Side-chain replacements in an antibody Fv against BamE

The surface this antibody covered on BamE, an outer membrane protein assembly factor from Bacteroidota, centred on a hydrophobic loop flanked by charged residues. The loop offered aromatic and aliphatic side chains to pack against, and backbone groups free to form hydrogen bonds.

Target sequence: MSYNPNYPFDKEKWLTNKDKRYELSADIIESKMLIGKTKSEIKQLLGDEGNSDNSDYWNYYLGFRSGFAIIDASVLYNEFEDGKAVKIGQRET

Starting Fv: VH: EVKLDETGGGLVQPGRPMKLSCVASGFDFDEYAMNWVRQSPEKGLEWVAQILPESYDYETYYSDSVKGRFTISRDDSKSSVYLQMNNLRVEDMGIYYCTGLRFIEEYWGQGTSVTVSS VL: DVVMTQTPLSLPVSLGDQASISCRSSQSIVNKNGKINLRWYLQKPGQSPKVLIYKVSNRFSGVPDRFSGSGSGTDFTLKISRVEAEDLGVYFCSQMNDDSATFGGGTKLEIK

Structure prediction before any mutation:
């Protein structure tokens, strides 16, 4: 049985427990809370992950959803158009 | 600069217990999944047990050959992982390696020898 | 359990030869994330195994480009384009699935 919680976004939990961010990512995506935000606004909400301000493709680390071995990391991806987020999703790396 | 130093091996009679220890340095130990892997001429390399970091609730996994007999544990304050081996069998003998694994990174110790003989 | 079968068990070569080692899984090793975590290792005499290749085809840092991995499905291959003396030893493959890891039985690369 896969452990796949979907908790409401909580900025303090997001910033203080990076390995458990996958518990919050579904709410971020489903609520569309990042859509239309600028890069600066996203940094204020999610922190600075070291993504380049010149890039229209940002990633935020979500942790490892698979229990065994912790070898397949998850990321929250953000795509920007005209400086504003237009697509937010999750993928495994 | 990465080191994994296994200790605690030696000669033991079948049915008796033994505890292995591994002290790590040179990497962020508390972020790694830690494993024991053993090697024997008869069975080659066999993964034995894994313990996840605290951020994954220290979840443990065991090979079927050792479930119920072996217990893996860790102490992050000492950068150490342990293997308690109970009711040892002749087929458990071999070199026991401590390994660390996170994302692509994988580190191996030099091993400690376990001989199970009457 | 997933069984990893390596062939050949022993591979005698001359220095400068190409070498090819096969690893076959008894079932699919695609994990629940859709990834194949197949690794190749070299164990030199008196040493612990060292990783060469991760996720089928990616060389680990510091591994020479004469090593290449490939494969899909249940069939995987490690190739060494020009064998050097430092390449001699026993090669292992491994897979990591969702709750366990298994290793191949090994292939000894040795001088004719």
């Amino acid at each position: 049985m896969s452990y796949n919680p979907n908790y409401p976004f909580d900025k303090e939990k997001w910033l203080t427990n990076k390995d458990k961010r996958y518990e919050l990512s579904a709410d971020i995506i489903e609520s569309k809370m990042l859509i239309g935000k600028t890069k600066s606004e996203i940094k204020q909400l999610l922190g600075d992950e070291g993504n380049s301000d010149n890039s229209d493709y940002w990633n935020y680390y979500l942790g490892f959803r698979s229990g065994f071995a912790i070898i397949d990391a998850s990321v929250l991806y953000n795509e920007f158009e005209d400086g504003k987020a237009v697509k937010i999703g999750q993928r495994e790396t | 600069e990465v080191k994994l130093d296994e200790t605690g091996g030696g000669l033991v009679q079948p049915g008796r217990p033994m505890k292995l220890s591994c002290v790590a340095s040179g990497f962020d130990f508390d972020e790694y999944a830690m494993n024991w892997v053993r090697q024997s001429p008869e069975k080659g390399l066999e993964w034995v047990a894994q313990i996840l970091p605290e951020s994954y609730d220290y979840e443990t996994y065991y090979s079927d050959s050792v479930k119920g007999r072996f217990t893996i544990s860790r102490d992050d304050s000492k950068s150490s992982v342990y293997l308690q081996m109970n009711n040892l069998r002749v087929e458990d003998m071999g070199i026991y390696y401590c390994t660390g694994l996170r994302f692509i990174e994988e580190y191996w110790g030099q091993g400690t020898s376990v001989t199970v003989s009457s | 359990d997933v069984v990893m079968t390596q062939t050949p068990l022993s591979l005698p070569v001359s220095l400068g030869d190409q070498a090819s080692i096969s690893c076959r899984s008894s079932q699919s090793i695609v994990n629940k994330n859709g990834k194949i975590n197949l690794r190749w290792y070299l164990q030199k005499p008196g040493q612990s195994p060292k990783v060469l290749i991760y996720k089928v085809s990616n060389r680990f840092s510091g591994v020479p480009d004469r090593f290449s991995g490939s494969g899909s499905g249940t069939d995987f291959t490690l190739k060494i384009s020009r064998v050097e003396a430092e390449d001699l030893g026993v090669y292992f493959c491994s897979q990591m699935n969702d709750d366990s890891a298994t290793f191949g039985g090994g292939t000894k690369l040795e001088i004719k």

All complexes described here were modelled, so structures and binding outcomes alike are predictions rather than measurements. HC and LC mark the binder's heavy and light chains, each numbered sequentially rather than by an antibody scheme.

At the start, the HC gathered around target Phe64, Ala69 and Ile70, while both chains shared target Phe68 and Ile71. The LC also met the acidic target residues Asp72 and Glu92.

The first mutant combined HC Q50I and S55K in CDR-H2. HC Gln50 had rested on target Phe68 and hydrogen-bonded to the Ala69 backbone, while HC Ser55 had bonded to target Asp19 and, through its backbone, Lys20. The pair appeared severely detrimental to predicted binding. No reliable pose emerged, but isoleucine cannot make glutamine's side-chain hydrogen bond, which may have contributed.

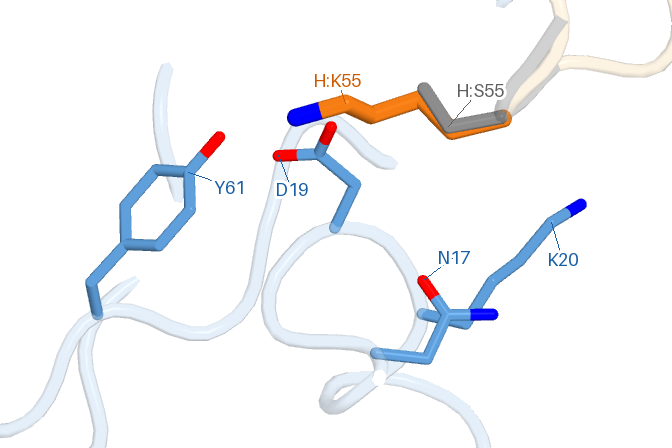
HC S55K is overlaid on the earlier pose near target Asp19 and Lys20, with the old side chain gray, the new one orange and target residues blue. These views use one predicted model apiece and draw its polar contacts as dashes; the description keeps to bonds found in a majority of the models.

HC S55R came with HC Y56M. Beside the serine's contacts with target Asp19 and Lys20, HC Tyr56 had bonded to the target Phe64 backbone and leaned on Phe64 and Ile70. The modelled grip loosened relative to the starting design. The new side chains could not be placed with confidence; either arginine's bulk or methionine's lack of a hydrogen-bond donor could have mattered.

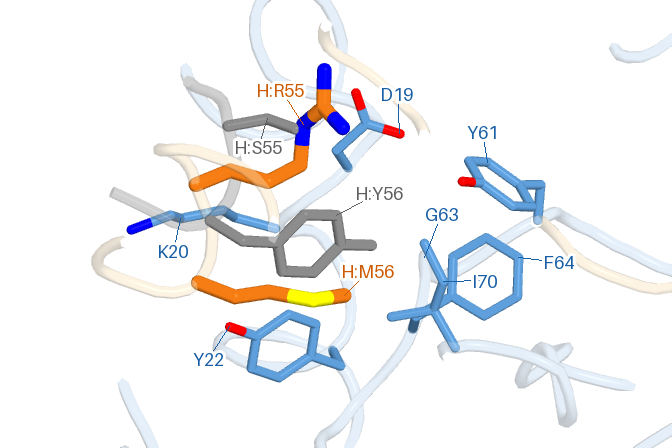
HC Y56M and S55R are shown with target Asp19, Lys20, Phe64 and Ile70.

Next were HC L101F and LC N33K. HC Leu101, in CDR-H3, had lain against target Ala69 and Ile71; LC Asn33, in CDR-L1, had bonded to target Asp72 and touched Glu92. Against the running best, this mutant lost heavily on predicted affinity. Its pose was uncertain. Lysine near carboxylates might seem attractive, but any benefit was apparently outweighed, perhaps by crowding from the phenylalanine.

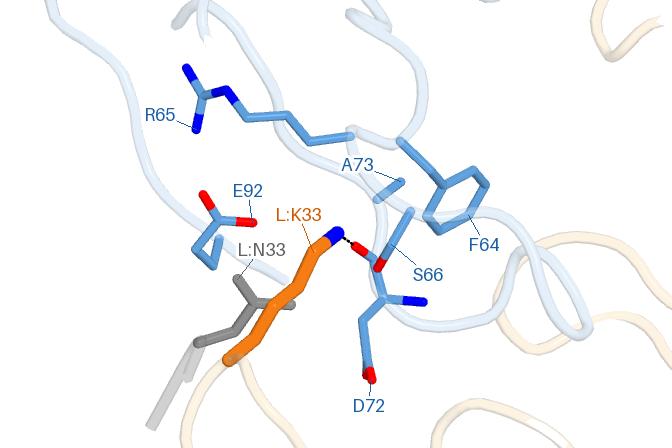
LC N33K is shown with target Arg65, Asp72 and Glu92.

LC N33D changed that same asparagine alone, beside target Asp72 and Glu92. It was computed to be unfavorable for binding. Although no dependable pose was available, aspartate nearly preserves asparagine's shape, so repulsion from the two target acids was the likely cause.

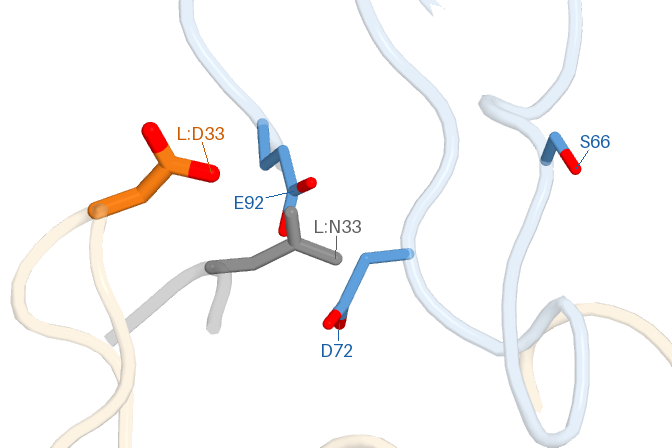
LC N33D is shown with target Ser66, Asp72 and Glu92.

HC A33G and S55G removed two small side chains. HC Ala33, in CDR-H1, had touched target Ala69 and Ile70, and the serine had bonded to target Asp19 and Lys20. The pair appeared inconsequential for predicted binding and was not kept. HC Gly33 only grazed Ile70, and HC Gly55 scarcely reached Asp19 and Lys20, suggesting that neither original side chain was essential.

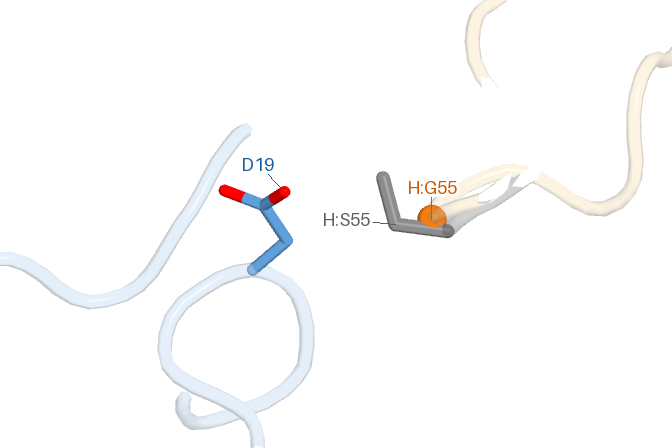
HC S55G is shown beside target Asp19.

HC F103L was paired with LC K35Y. HC Phe103 had nestled against target Phe64 and Ala73, with a main-chain hydrogen bond to Ile70, while LC Lys35 had lain along target Asp72 and Glu92. The predicted grip loosened. Without a trustworthy pose, the loss of aromatic packing could not be separated from the loss of a positive charge near the acids.

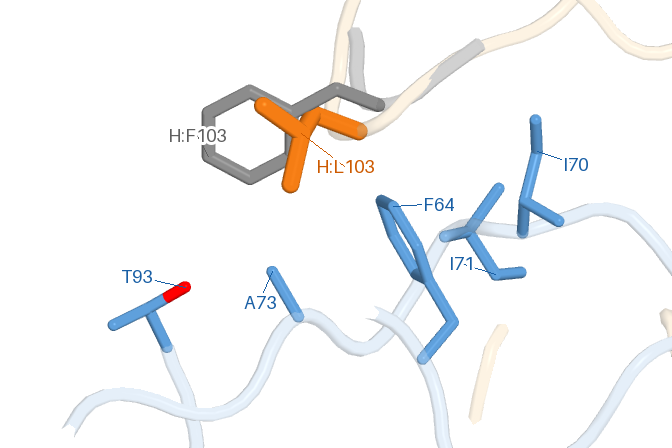
HC F103L is shown with target Phe64, Ile70 and Ala73.

LC D99E lengthened a CDR-L3 aspartate that had only brushed target Phe68. The mutant tied with the running best on predicted affinity and was set aside. Glutamate made equally little contact, consistent with a peripheral position accepting a conservative replacement.

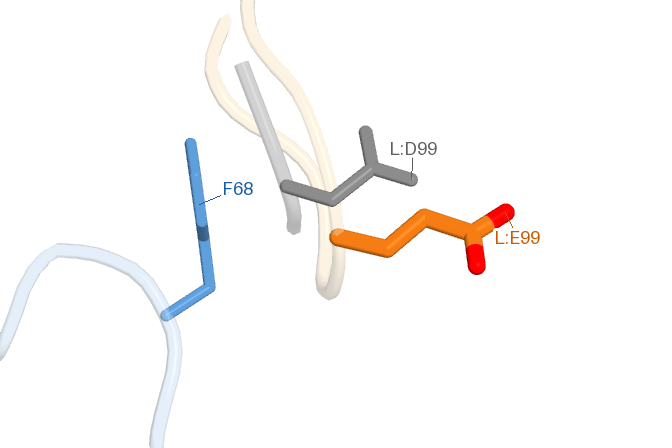
LC D99E is shown near target Phe68.

LC D98R reversed the charge of the neighbouring aspartate, also at the fringe of target Phe68. It was predicted to be unfavorable for binding. The pose was unresolved, and the slight original contact did not explain the result.

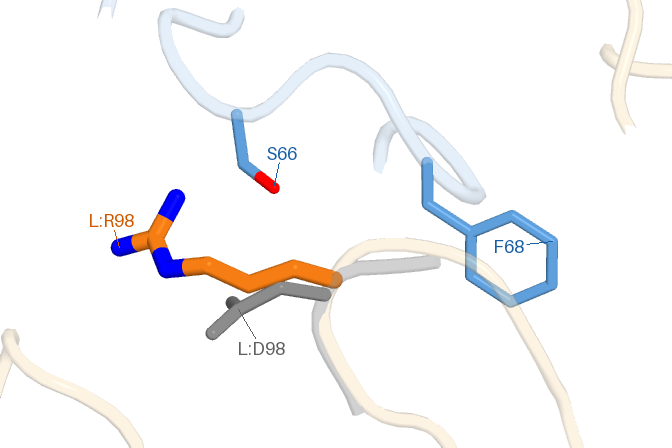
LC D98R is overlaid on the earlier pose near target Ser66 and Phe68.

HC A33L and Y56M replaced the alanine against target Ala69 and Ile70 and the tyrosine against target Phe64 and Ile70. Together they appeared detrimental to modelled binding, and gave no convincing pose. Leucine may have been too large, but HC Y56M had now featured in two losing pairs, so neither replacement could take the blame alone.

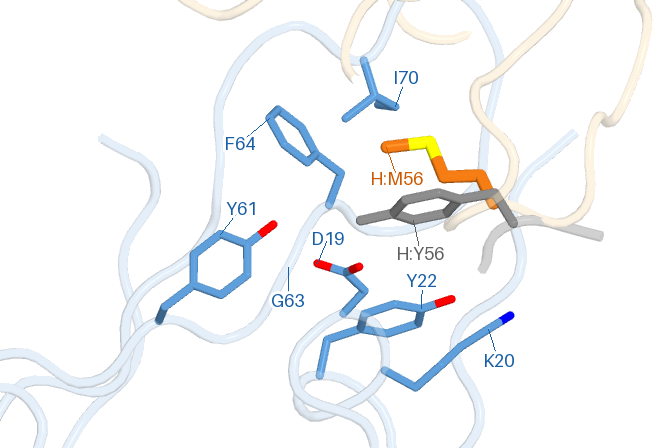
HC Y56M is shown with target Tyr22, Phe64 and Ile70.

HC A33R changed only the alanine facing target Ala69 and Ile70. The computed grip loosened. The arginine's placement was uncertain, but a long, charged side chain probably fitted poorly against this hydrophobic stretch. A size limit would also agree with the glycine and leucine mutants.

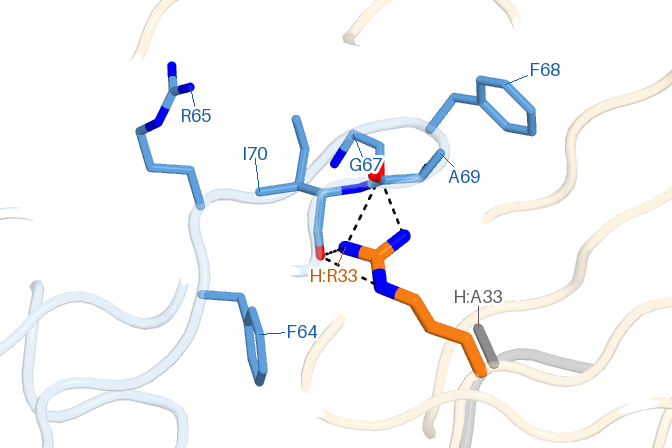
HC A33R is shown with target Phe68, Ala69 and Ile70.

HC Y56N shortened the residue that had covered target Phe64 and Ile70 and bonded to the Phe64 backbone. Against the running best, still the starting design, it won on predicted affinity and was carried forward. Asparagine kept the backbone bond and added packing and a hydrogen bond with target Ser66. Nearby, HC Glu54 gained a salt bridge to target Lys20, and HC Leu52 reached target Ile70. There were costs: HC Ser55 lost its bond to target Asp19, HC Glu31 approached that same acid, and HC Ala33 and Arg102 lost some packing. A compact polar side chain seemingly let CDR-H2 settle more favorably overall.

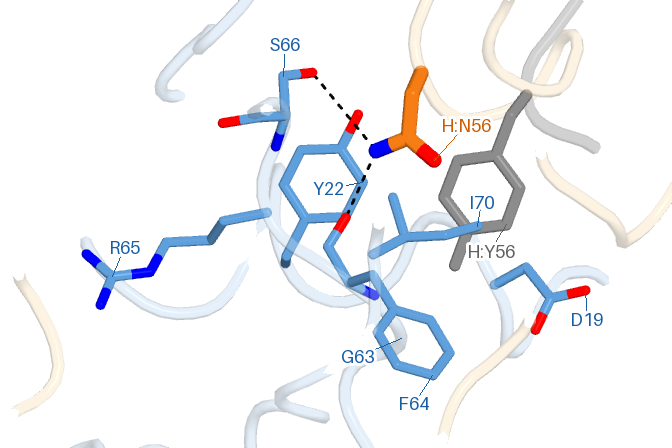
HC Y56N is shown with target Phe64, Ser66 and Ile70.

On that background came LC N33Y and N37H. Both asparagines had hydrogen-bonded to target Asp72, with LC Asn33 also touching target Glu92 and LC Asn37 touching target Ile71. The pair was strongly favorable for predicted binding and became the running best. The tyrosine lay against Asp72 and Glu92, while the histidine retained the Asp72 bond and contacted both Ile71 and Asp72. HC Glu59 gained a bond to target Ser2, although LC Lys55 lost its salt bridge to Asp72 and LC Lys35 lost some packing. The two rings plausibly covered the acidic edge more fully without adding negative charge, but their contributions were not separated.

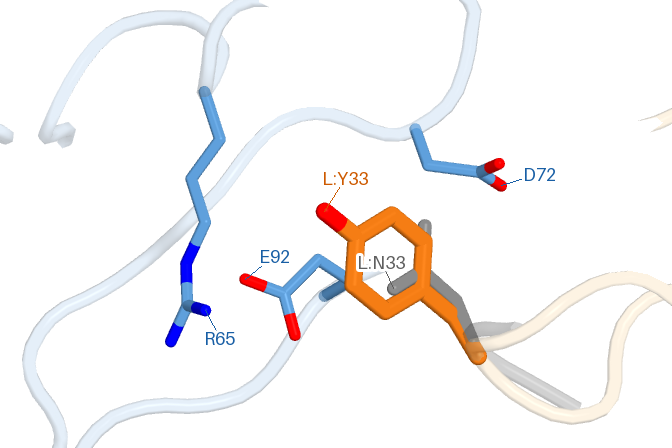
LC N33Y is shown with target Arg65, Asp72 and Glu92.

LC Y33E and D99E then replaced the tyrosine on target Asp72 and Glu92 and the aspartate skimming target Phe68. They appeared severely detrimental to computed binding. LC Glu33 touched Glu92, bringing like charges together, while LC Glu99 remained peripheral. HC Asn56 lost its bond to target Ser66, and the salt bridge to target Lys20 passed from HC Glu54 to HC Asp57. Since LC D99E had been neutral earlier, repulsion and lost ring packing at LC position 33 were the likelier causes, echoing LC N33D.

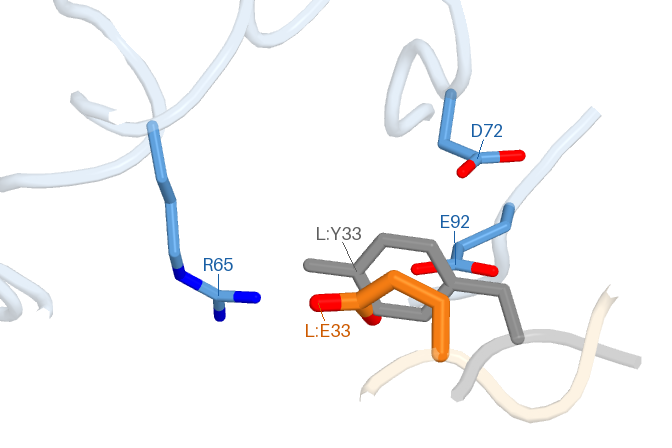
LC Y33E is shown with target Arg65, Asp72 and Glu92.

HC Y32V accompanied HC L101F. The tyrosine had hardly reached target Ile70, whereas the leucine had sat against target Ala69 and Ile71. The predicted grip loosened sharply. Valine made no persistent contact, and phenylalanine kept only Ile71. HC Phe103 lost its main-chain bond to Ile70, and HC Glu59 its bond to target Ser2. The larger ring may have displaced CDR-H3, which would fit both mutants containing it, though it was never tested alone.

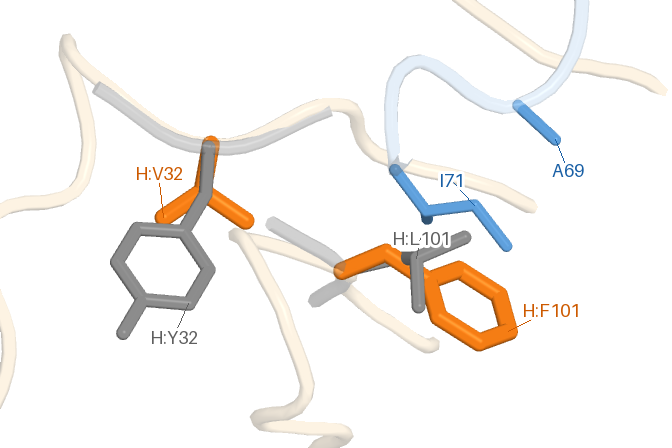
HC L101F and Y32V are shown with target Ala69 and Ile71.

HC R102W replaced a CDR-H3 arginine that, in the running best, bonded to target Tyr61 and rested on target Phe64. This mutant lost on predicted affinity. Tryptophan kept the packing but not the hydrogen bond, and HC Glu59 and HC Tyr61 both lost bonds to target Ser2. A new bond from LC Lys55 to the target Thr93 backbone apparently did not compensate.

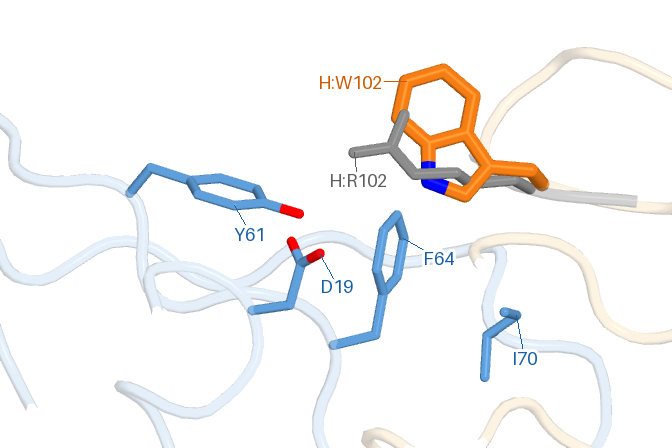
HC R102W is shown with target Tyr61, Phe64 and Ile70.

HC E31L and LC Y33N removed a glutamate lying near target Asp19 and returned the tyrosine on target Asp72 and Glu92 to asparagine. The combination was strongly unfavorable for modelled binding, with no reliable pose. Any relief of charge repulsion was seemingly outweighed, perhaps by losing the tyrosine, although the leucine could also have done harm.

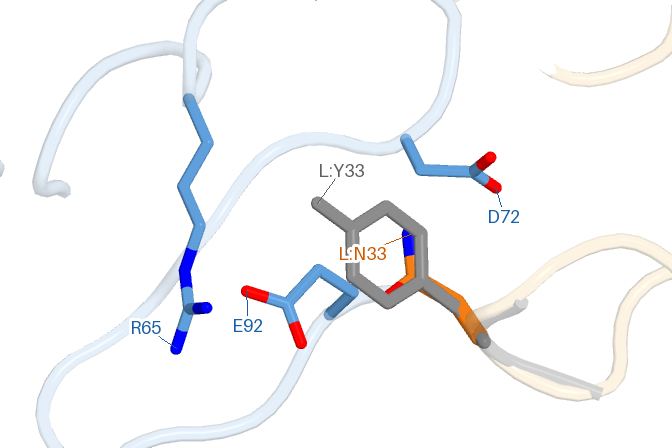
LC Y33N is overlaid on the earlier pose near target Arg65, Asp72 and Glu92.

HC D57Y changed a CDR-H2 aspartate that had rested against target Tyr3. It appeared beneficial to predicted binding and joined the running best. Tyrosine kept that contact and added a hydrogen bond to Glu23, in a target helix, while HC Glu59 lost its packing against Tyr3. The longer, neutral side chain probably helped by offering a donor to a carboxylate that aspartate could not partner.

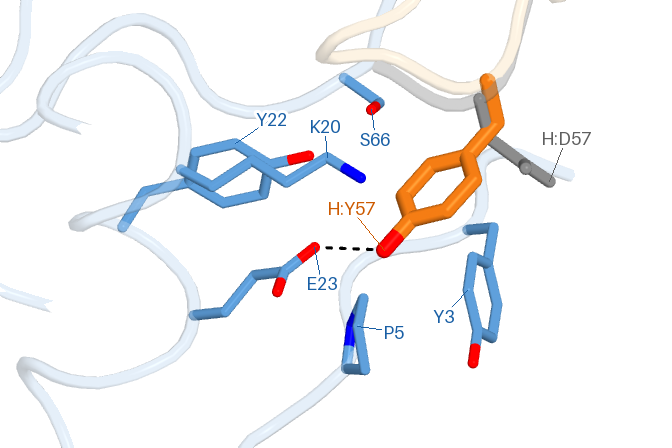
HC D57Y is shown with target Tyr3, Pro5 and Glu23.

HC Y32F removed the hydroxyl from a CDR-H1 tyrosine that only skimmed target Ile70. The predicted grip neither tightened nor loosened appreciably, and tyrosine was retained. Phenylalanine made the same marginal contact, suggesting that the hydroxyl contributed little.

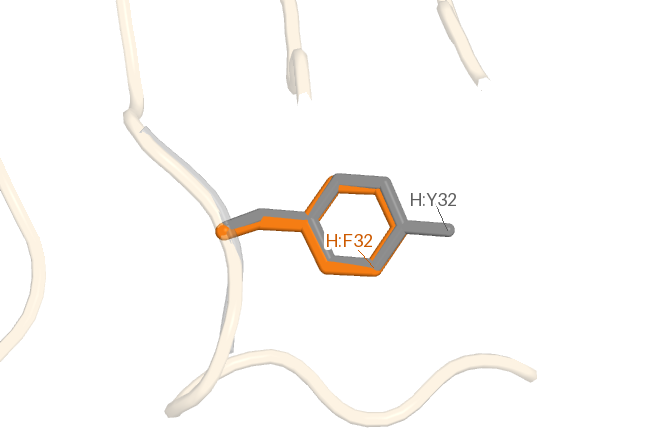
HC Y32F is shown with no target residue close enough to draw.

The best design overall carried HC Y56N and D57Y with LC N33Y and N37H. It had a confidently modelled interface and was predicted to bind far better than the start.

Final Fv: VH: EVKLDETGGGLVQPGRPMKLSCVASGFDFDEYAMNWVRQSPEKGLEWVAQILPESNYYETYYSDSVKGRFTISRDDSKSSVYLQMNNLRVEDMGIYYCTGLRFIEEYWGQGTSVTVSS VL: DVVMTQTPLSLPVSLGDQASISCRSSQSIVNKYGKIHLRWYLQKPGQSPKVLIYKVSNRFSGVPDRFSGSGSGTDFTLKISRVEAEDLGVYFCSQMNDDSATFGGGTKLEIK

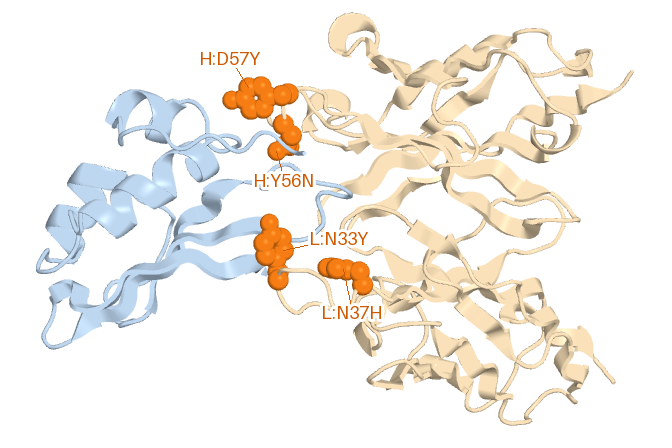
The whole final complex shows the target in pale blue and the binder in pale orange, with side chains that differ from the start as orange spheres.

The predictions favored a close fit around BamE's hydrophobic loop, secured by hydrogen bonds to its backbone. HC Trp47, Gln50 and Tyr61, with LC Met96 and Ala101, surrounded target Phe68, while HC Ala33, Leu101 and Phe103 covered the neighbouring hydrophobic residues. The preferred HC had a small residue at 33, a short polar asparagine at 56, a tyrosine at 57 reaching target Glu23, and a hydrogen-bonding arginine at 102. HC Gln50, Leu101 and Phe103 also looked worth preserving, although they were changed only in pairs.

At target Asp72 and Glu92, the predictions favored LC Tyr33 and His37 together, providing ring packing while retaining a hydrogen bond. They tolerated conservative replacements at HC 32 and LC 99. They argued against acids at LC 33, arginine at LC 98, tryptophan at HC 102, and extra bulk at HC 33 and probably HC 101, where the binder already lay against the loop.